Researcher: What is the target, and where is the site?

Modeller: It is polysialic acid O-acetyltransferase from Neisseria meningitidis, and the site spans strands and neighbouring loops. Every verdict on binding comes from a predicted interface score, and the structures too are computed, not measured.

Researcher: The target sequence is MGTHMYSEQGINNTINISTTSLTNATQLTVIGNNNSVYIGNNCKIVSSNIRLKGNNITLFIADDVENMGLVCSLHSDCSLQIQAKTTMGNGEITIAEKGKISIGKDCMLAHGYEIRNTDMHPIYSLENGERINHGKDVIIGNHVWLGRNVTILKGVCIPNNVVVGSHTVLYKSFKEPNCVIAGSPAKIVKENIVWGRKMYHSTMYDDPTLNEFYK

The starting 63-residue minibinder is MKIKVYSKKFGVEFEASKRDIKEGKKSFKKYRKEFVEAYGLDPEDYSDEEVFNSYLYKFVFEF

Folding the sequences together gives this model.
């Protein structure tokens, strides 16, 4: 039976991991004050490296989330929310500059993703000396499928029921749900679709998990 | 080219490309122990090939 490794330095940190969830070989590091970690019921958060370093950081993972190999770095005043039934392969999430990343329900994130709300380093205008690349929140809606090796950059919003094709870099938001986004540069390549987890069905009507998308 | 693979753990036949199998083997070497433990793949019940095939299913479609 595998175990997770938890280390904590600081005060007023709250760690609430459901006893029904498995965290085999996951390292959770919390350094700083007033940080909150919640992992809901029946999760598998395995072989991951999750670091909260700073103050006032919130990590929320809802029920039935499955993950293997997440590398996650959260800094002061940042939050990460992952909603129920989302599955995630190995990939990287970085949140800084007091930002927020949210991932909706029943998303499917194939391995190789990189999601960040920050460029990690400043770019200054030579005209007025001001920084021009501040961090911006990332919002991924419900039932979003990220293909392999997708990159999601600062400020991107993805609406519900979107497929992002493998190797796509998203650097701007899209407002249209029910579509496929792909290519370099990224653009909508198919509209009025729904994706499903079950393979070998020839019609969406054979998959009851998709009933809410057509009635 | 894709080949047919059967996952005993998940009870599903699926197709995987040569590239999927190559990448899946690399990933499996890194995560094998934790996958076996998290998904309850007792060696008395699953051969090494059956374990990999079940990992490959998750790797291709859900991971």
């Amino acid at each position: 039976m595998g175990t997770h490794m938890y280390s904590e330095q600081g005060i007023n940190n709250t760690i609430n991991i459901s006893t029904t969830s498995l965290t085999n070989a996951t390292q959770l590091t919390v350094i700083g004050n007033n940080n909150s970690v919640y992992i809901g019921n029946n999760c598998k958060i395995v072989s991951s490296n999750i670091r909260l370093k700073g103050n006032n950081i919130t990590l929320f993972i809802a029920d039935d989330v499955e993950n293997m190999g997440l590398v996650c770095s959260l800094h002061s005043d940042c939050s990460l929310q992952i909603q129920a039934k989302t599955t995630m392969g190995n990939g990287e999430i970085t949140i800084a500059e007091k930002g927020k990343i949210s991932i909706g329900k029943d998303c499917m994130l194939a391995h190789g993703y990189e999601i960040r709300n920050t460029d990690m380093h400043p770019i200054y205008s030579l005209e007025n000396g001001e920084r021009i690349n501040h961090g911006k929140d990332v919002i991924i809606g419900n039932h979003v499928w990220l293909g392999r090796n997708v990159t999601i950059l600062k400020g991107v919003c993805i609406p519900n029921n979107v497929v992002v094709g493998s190797h796509t870099v998203l650097y701007k938001s899209f407002k249209e749900p029910n579509c496929v986004i792909a290519g370099s540069p990224a653009k909508i390549v198919k509209e009025n679709i729904v994706w499903g987890r079950k393979m070998y069905h020839s019609t969406m009507y054979d998959d009851p998990t998709l009933n809410e998308f057509y009635k | 080219m894709k080949i047919k693979v059967y996952s005993k753990k998940f009870g599903v036949e699926f197709e995987a490309s040569k590239r999927d199998i190559k990448e899946g083997k690399k990933s499996f070497k890194k995560y094998r122990k934790e996958f076996v433990e998290a998904y309850g793949l007792d060696p008395e019940d699953y051969s090494d090939e059956e374990v990999f095939n079940s990992y490959l299913y998750k790797f291709v479609f859900e991971f």

Call the best design so far the parent sequence. What does E15S+Y31F+L41F do, in the binder's second strand, first helix and a loop?

Modeller: It scores as poorly as the start. Neither design settles into a reliable position on the target.

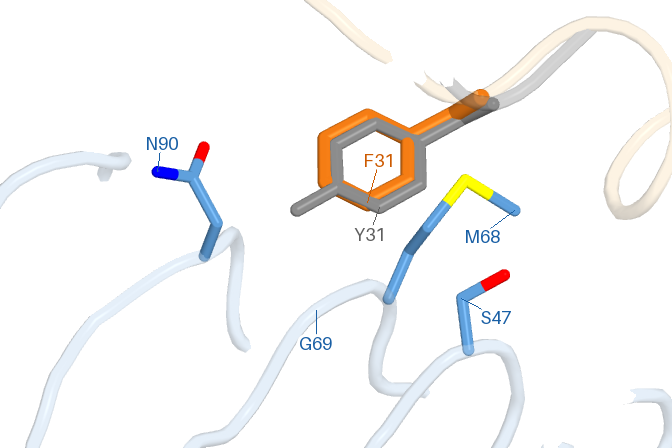
Y31F is shown with the old side chain gray, the new one orange, and target Ser47, Met68, Gly69 and Asn90 blue. Dashes in these pictures mark polar contacts in a single prediction; only those that persist from model to model count as bonds in the text.

Researcher: And Y31K+E34T, both in the first helix?

Modeller: Predicted binding stays just as poor. Trading a ring for a positive charge and removing an acid yields no dependable placement.

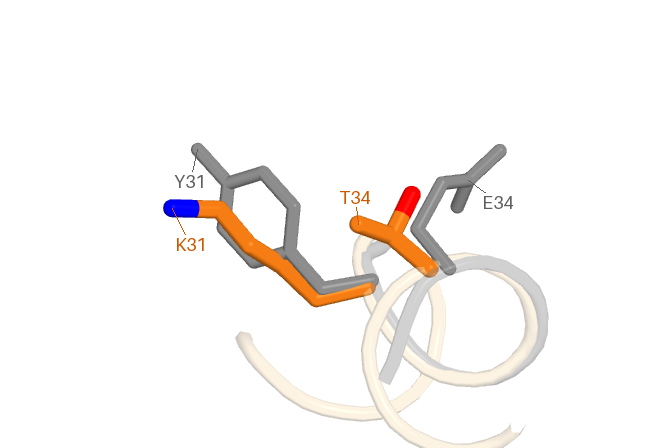
Y31K+E34T is shown with the old binder laid onto the new pose and no target residue near enough to draw.

Researcher: What about E13K+D20E+E34Y, in the second strand and first helix?

Modeller: The score is no better. A reversed charge, a longer acid and a new ring leave the binding mode unresolved.

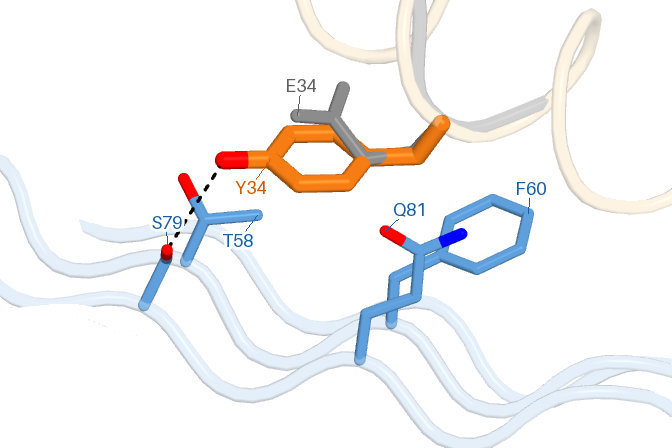
E34Y appears near target Thr58, Phe60, Ser79 and Gln81, with the old binder overlaid on the new pose.

Researcher: E37R+F59T+E62G spans both helices. How does it fare?

Modeller: It is equally poor by the score. Reversing one charge and shrinking two side chains gives no trustworthy interface.

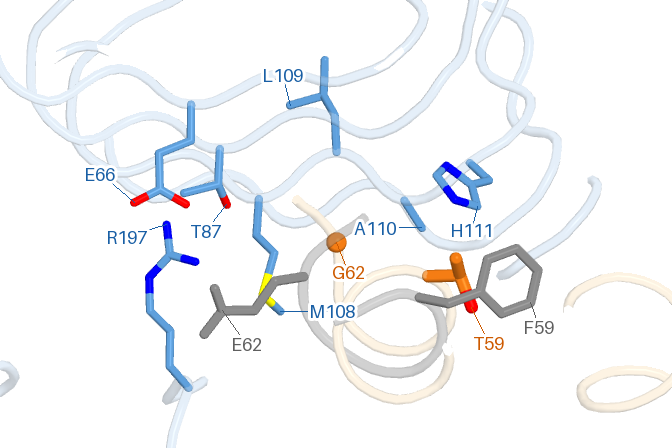
F59T+E62G is shown with target residues including Glu66, Thr87, His111 and Arg197.

Researcher: And Y31F+V60Q+F61Y, also in the helices?

Modeller: It brings no predicted gain. Position 31 becomes less polar and the other two more so, but placement remains uncertain.

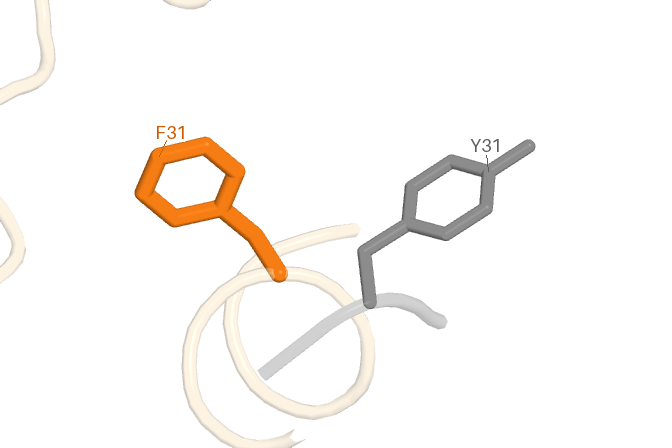
Y31F appears with the old binder overlaid on the new pose and no target residue within drawing range.

Researcher: What of Y55T+F63T, replacing rings in the second helix and terminal loop?

Modeller: This round also scores as poorly as the start, which remains the parent sequence. There are no reliable contacts to interpret.

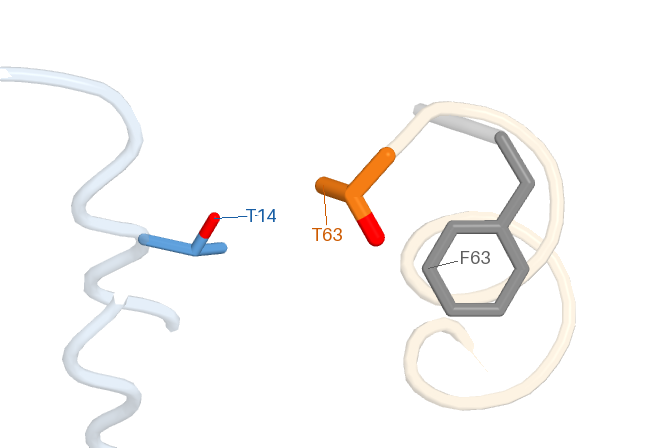
F63T is shown near target Thr14, with the old binder laid onto the new pose.

Researcher: How about V51A+Y55F+E62F, all in the second helix?

Modeller: Predicted affinity increases, and this becomes the parent sequence. The binder now has a credible pose. Its Phe55, lacking tyrosine's hydroxyl, rests against target Met68, a plausible hydrophobic match. Its Phe62 lies against target Thr87 and Arg197 and makes a backbone hydrogen bond to Thr87. Ala51 has no consistent target contact. The edits came together, so none earns sole credit.

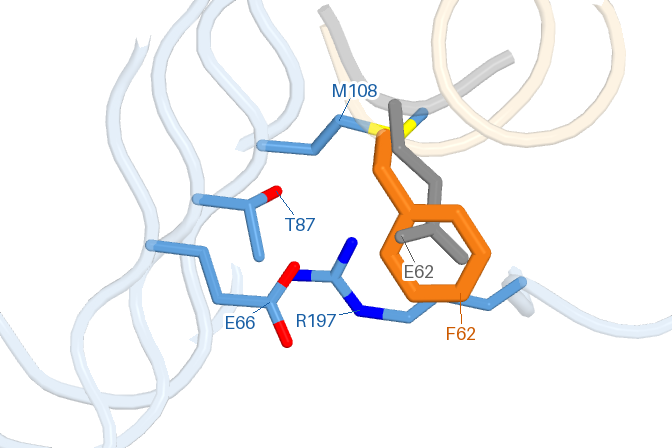
E62F is shown with target Glu66, Thr87, Met108 and Arg197.

Researcher: What does E34D+F62V do?

Modeller: It is predicted to be harmless but no better, so it is not kept. The shorter Asp34 still touches target Ala25, trading Val46 for contact and a hydrogen bond with Ser47. Val62 keeps target Thr87 but loses Arg197. Binder Glu37 shifts from target Asn24 to Met1 and Gly2. Gains and losses may cancel.

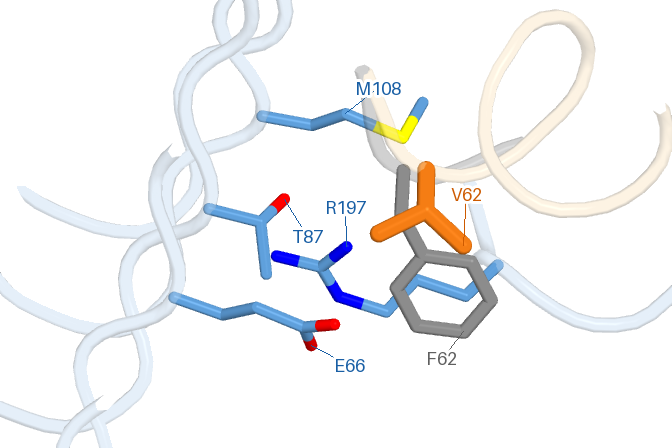
F62V appears beside target Glu66, Thr87, Met108 and Arg197.

Researcher: And F35L+F62M, one edit in each helix?

Modeller: Predicted affinity decreases, so the parent sequence stands. Binder Phe35 had grazed target Met68, and Phe62 had met Thr87 and Arg197. With both rings gone the pose becomes unreliable, and either edit could be responsible.

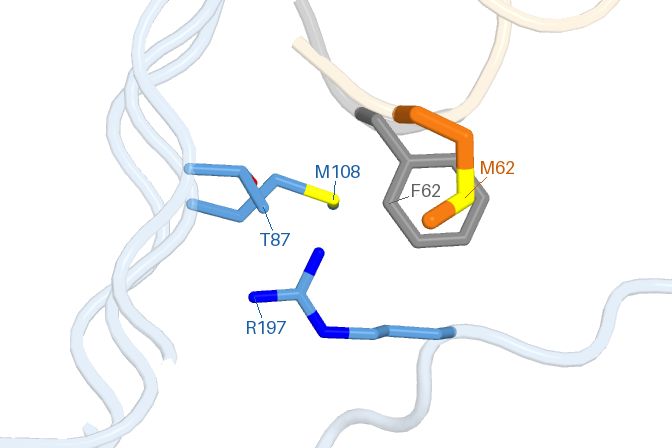
F62M is shown with target Thr87, Met108 and Arg197.

Researcher: What about V60E+F63L, near the binder's C-terminus?

Modeller: It is far inferior by the score and is dropped. Val60 only brushed target Arg148, whereas Phe63 sat against Glu66, Met68 and Gly89, with a backbone-to-backbone hydrogen bond to His111. No dependable pose survives. Leucine may fill that space poorly, though the new charge could also hurt.

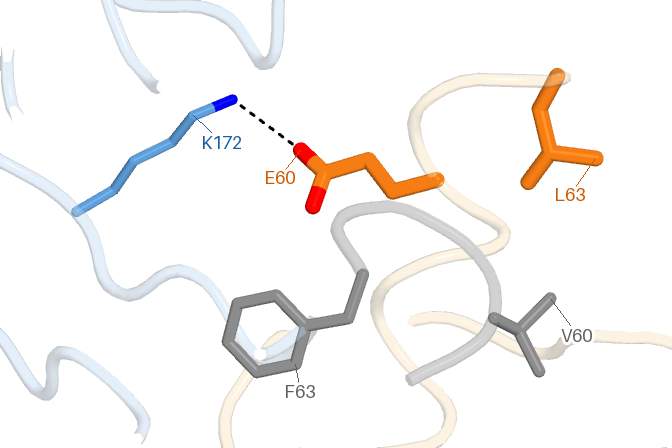
V60E+F63L appears with target Lys172, the old binder overlaid on the new pose.

Researcher: How does E34D+F62E compare?

Modeller: Predicted affinity is about unchanged, and the parent sequence stays. Asp34 again hydrogen-bonds to target Ser47. Glu62 keeps the backbone bond to Thr87 and forms a salt bridge with target Arg197, perhaps offset by the like charge of target Glu66. Elsewhere, backbone bonds to target Tyr200 and Gly89 appear, while binder Glu23 loses its salt bridge to Arg148 and Glu37 its bond to Asn24. Since glutamate was the starting residue, a ring at 62 seems dispensable, at least alongside Asp34.

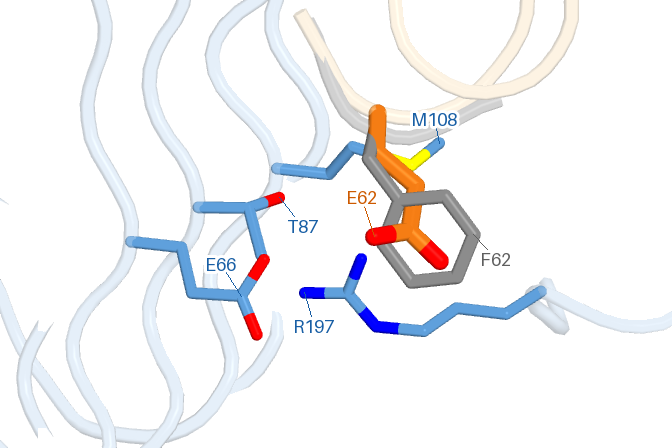
F62E is shown with target Glu66, Thr87, Met108 and Arg197.

Researcher: And E37L+F62Y+F63L?

Modeller: It is probably inferior by the score and is not kept. Leu37 cannot make glutamate's side-chain hydrogen bonds, so the link to target Asn24 is likely lost. Position 62 gains a hydroxyl, and the pose turns uncertain. F63L again accompanies an apparent decline, but is not isolated.

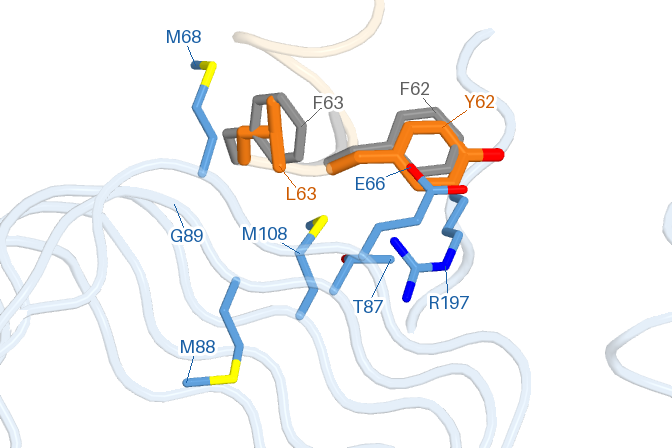
F62Y+F63L appears among target residues including Glu66, Met68, Thr87, Gly89 and Arg197.

Researcher: What happens with E34Y+F62Y?

Modeller: The pair is predicted to be harmful and is discarded. Glu34 had lain against target Ala25 and Val46, and Phe62 against Thr87 and Arg197; now the binder has no clear placement. Crowding at either position is a possible cause.

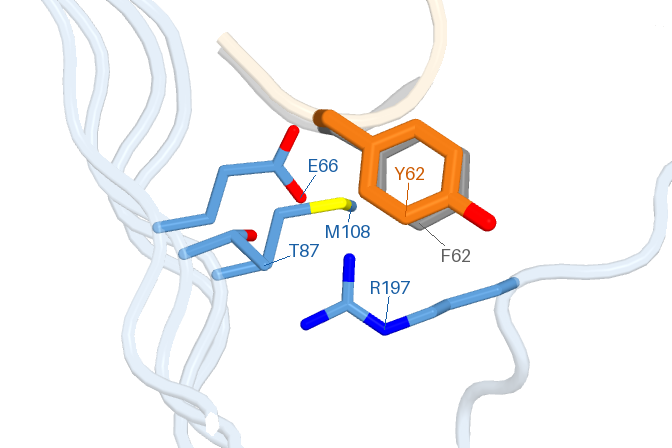
F62Y is shown beside target Glu66, Thr87, Met108 and Arg197.

Researcher: What about S27L+E34G, in the first helix?

Modeller: Predicted affinity increases greatly, giving a new parent sequence. Ser27 had no lasting contact, whereas Leu27 leans on target His111. Gly34 only skims target Asn24, Ala25, Val46 and Ser47, while binder Tyr31 gains packing against Asn90, and Glu37 and Ala38 against Asn24. Removing a side chain may let the helix settle closer while leucine covers the histidine ring, but their contributions cannot be separated.

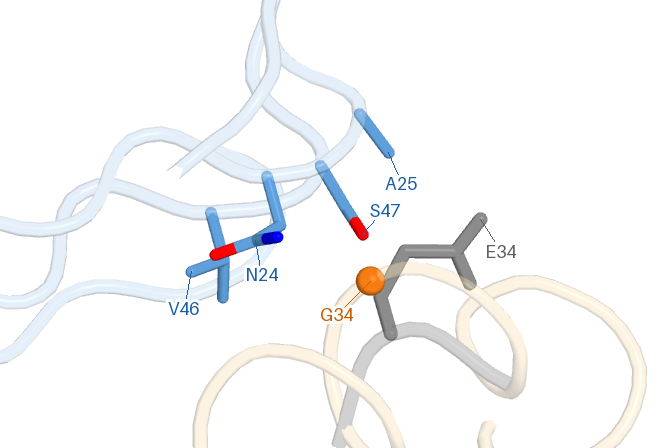
E34G is shown with target Asn24, Ala25, Val46 and Ser47.

Researcher: And V12E+G40K, in the second strand and a loop?

Modeller: It is superior by the score and is carried forward. Neither position touches the target consistently, before or after gaining a charge, so their contacts do not explain the result. Elsewhere, binder Glu23 gains a hydrogen bond to target His111, Phe61 a backbone bond to Arg197, and Phe63 contact with Asn67.

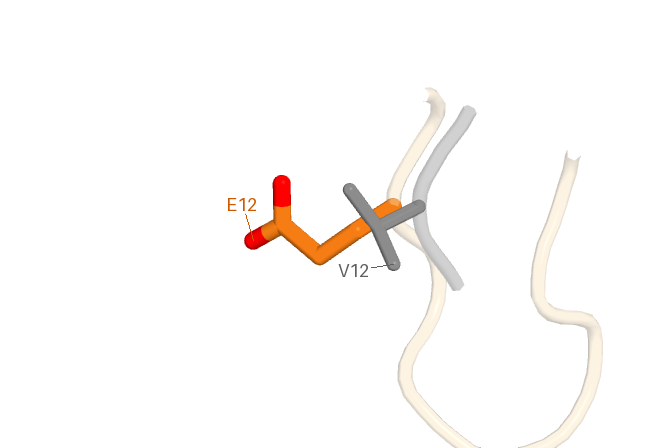
V12E is shown with no target residue close enough to draw.

Researcher: Which design is best overall?

Modeller: The one carrying V12E+S27L+E34G+G40K+V51A+Y55F+E62F. It is far superior to the start by the score, with a moderately confident predicted interface. Its sequence is MKIKVYSKKFGEEFEASKRDIKEGKKLFKKYRKGFVEAYKLDPEDYSDEEAFNSFLYKFVFFF

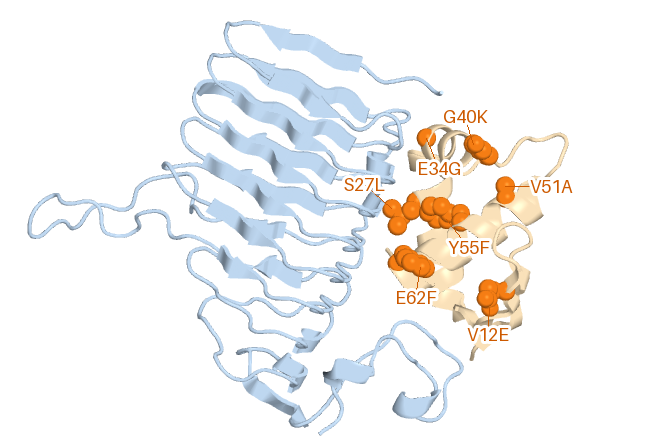
The whole complex shows the target pale blue, the binder pale orange, and side chains differing from the start as orange spheres.

Researcher: So what does this target want from a binder?

Modeller: The predictions favor aromatic rings around target Met68, supplied by binder Tyr31, Phe35, Phe55 and Phe63, and hydrophobic Leu27 and Phe59 against target His111. Matching charges accompany them: binder Asp20 and Glu23 pair with target Arg148, and Lys58 with Glu66. Backbone hydrogen bonds tie binder positions 14 and 15 to target Tyr200, and 61, 62 and 63 to Arg197, Thr87 and His111 respectively.

Every round combined edits, so individual preferences are inferences. The predictions favor glycine at binder position 34 together with leucine at 27. Position 62 accepts phenylalanine, or valine or glutamate alongside Asp34. They disfavor tyrosines at both 34 and 62, and the combinations replacing Phe35 or Phe63 with leucine, especially V60E+F63L.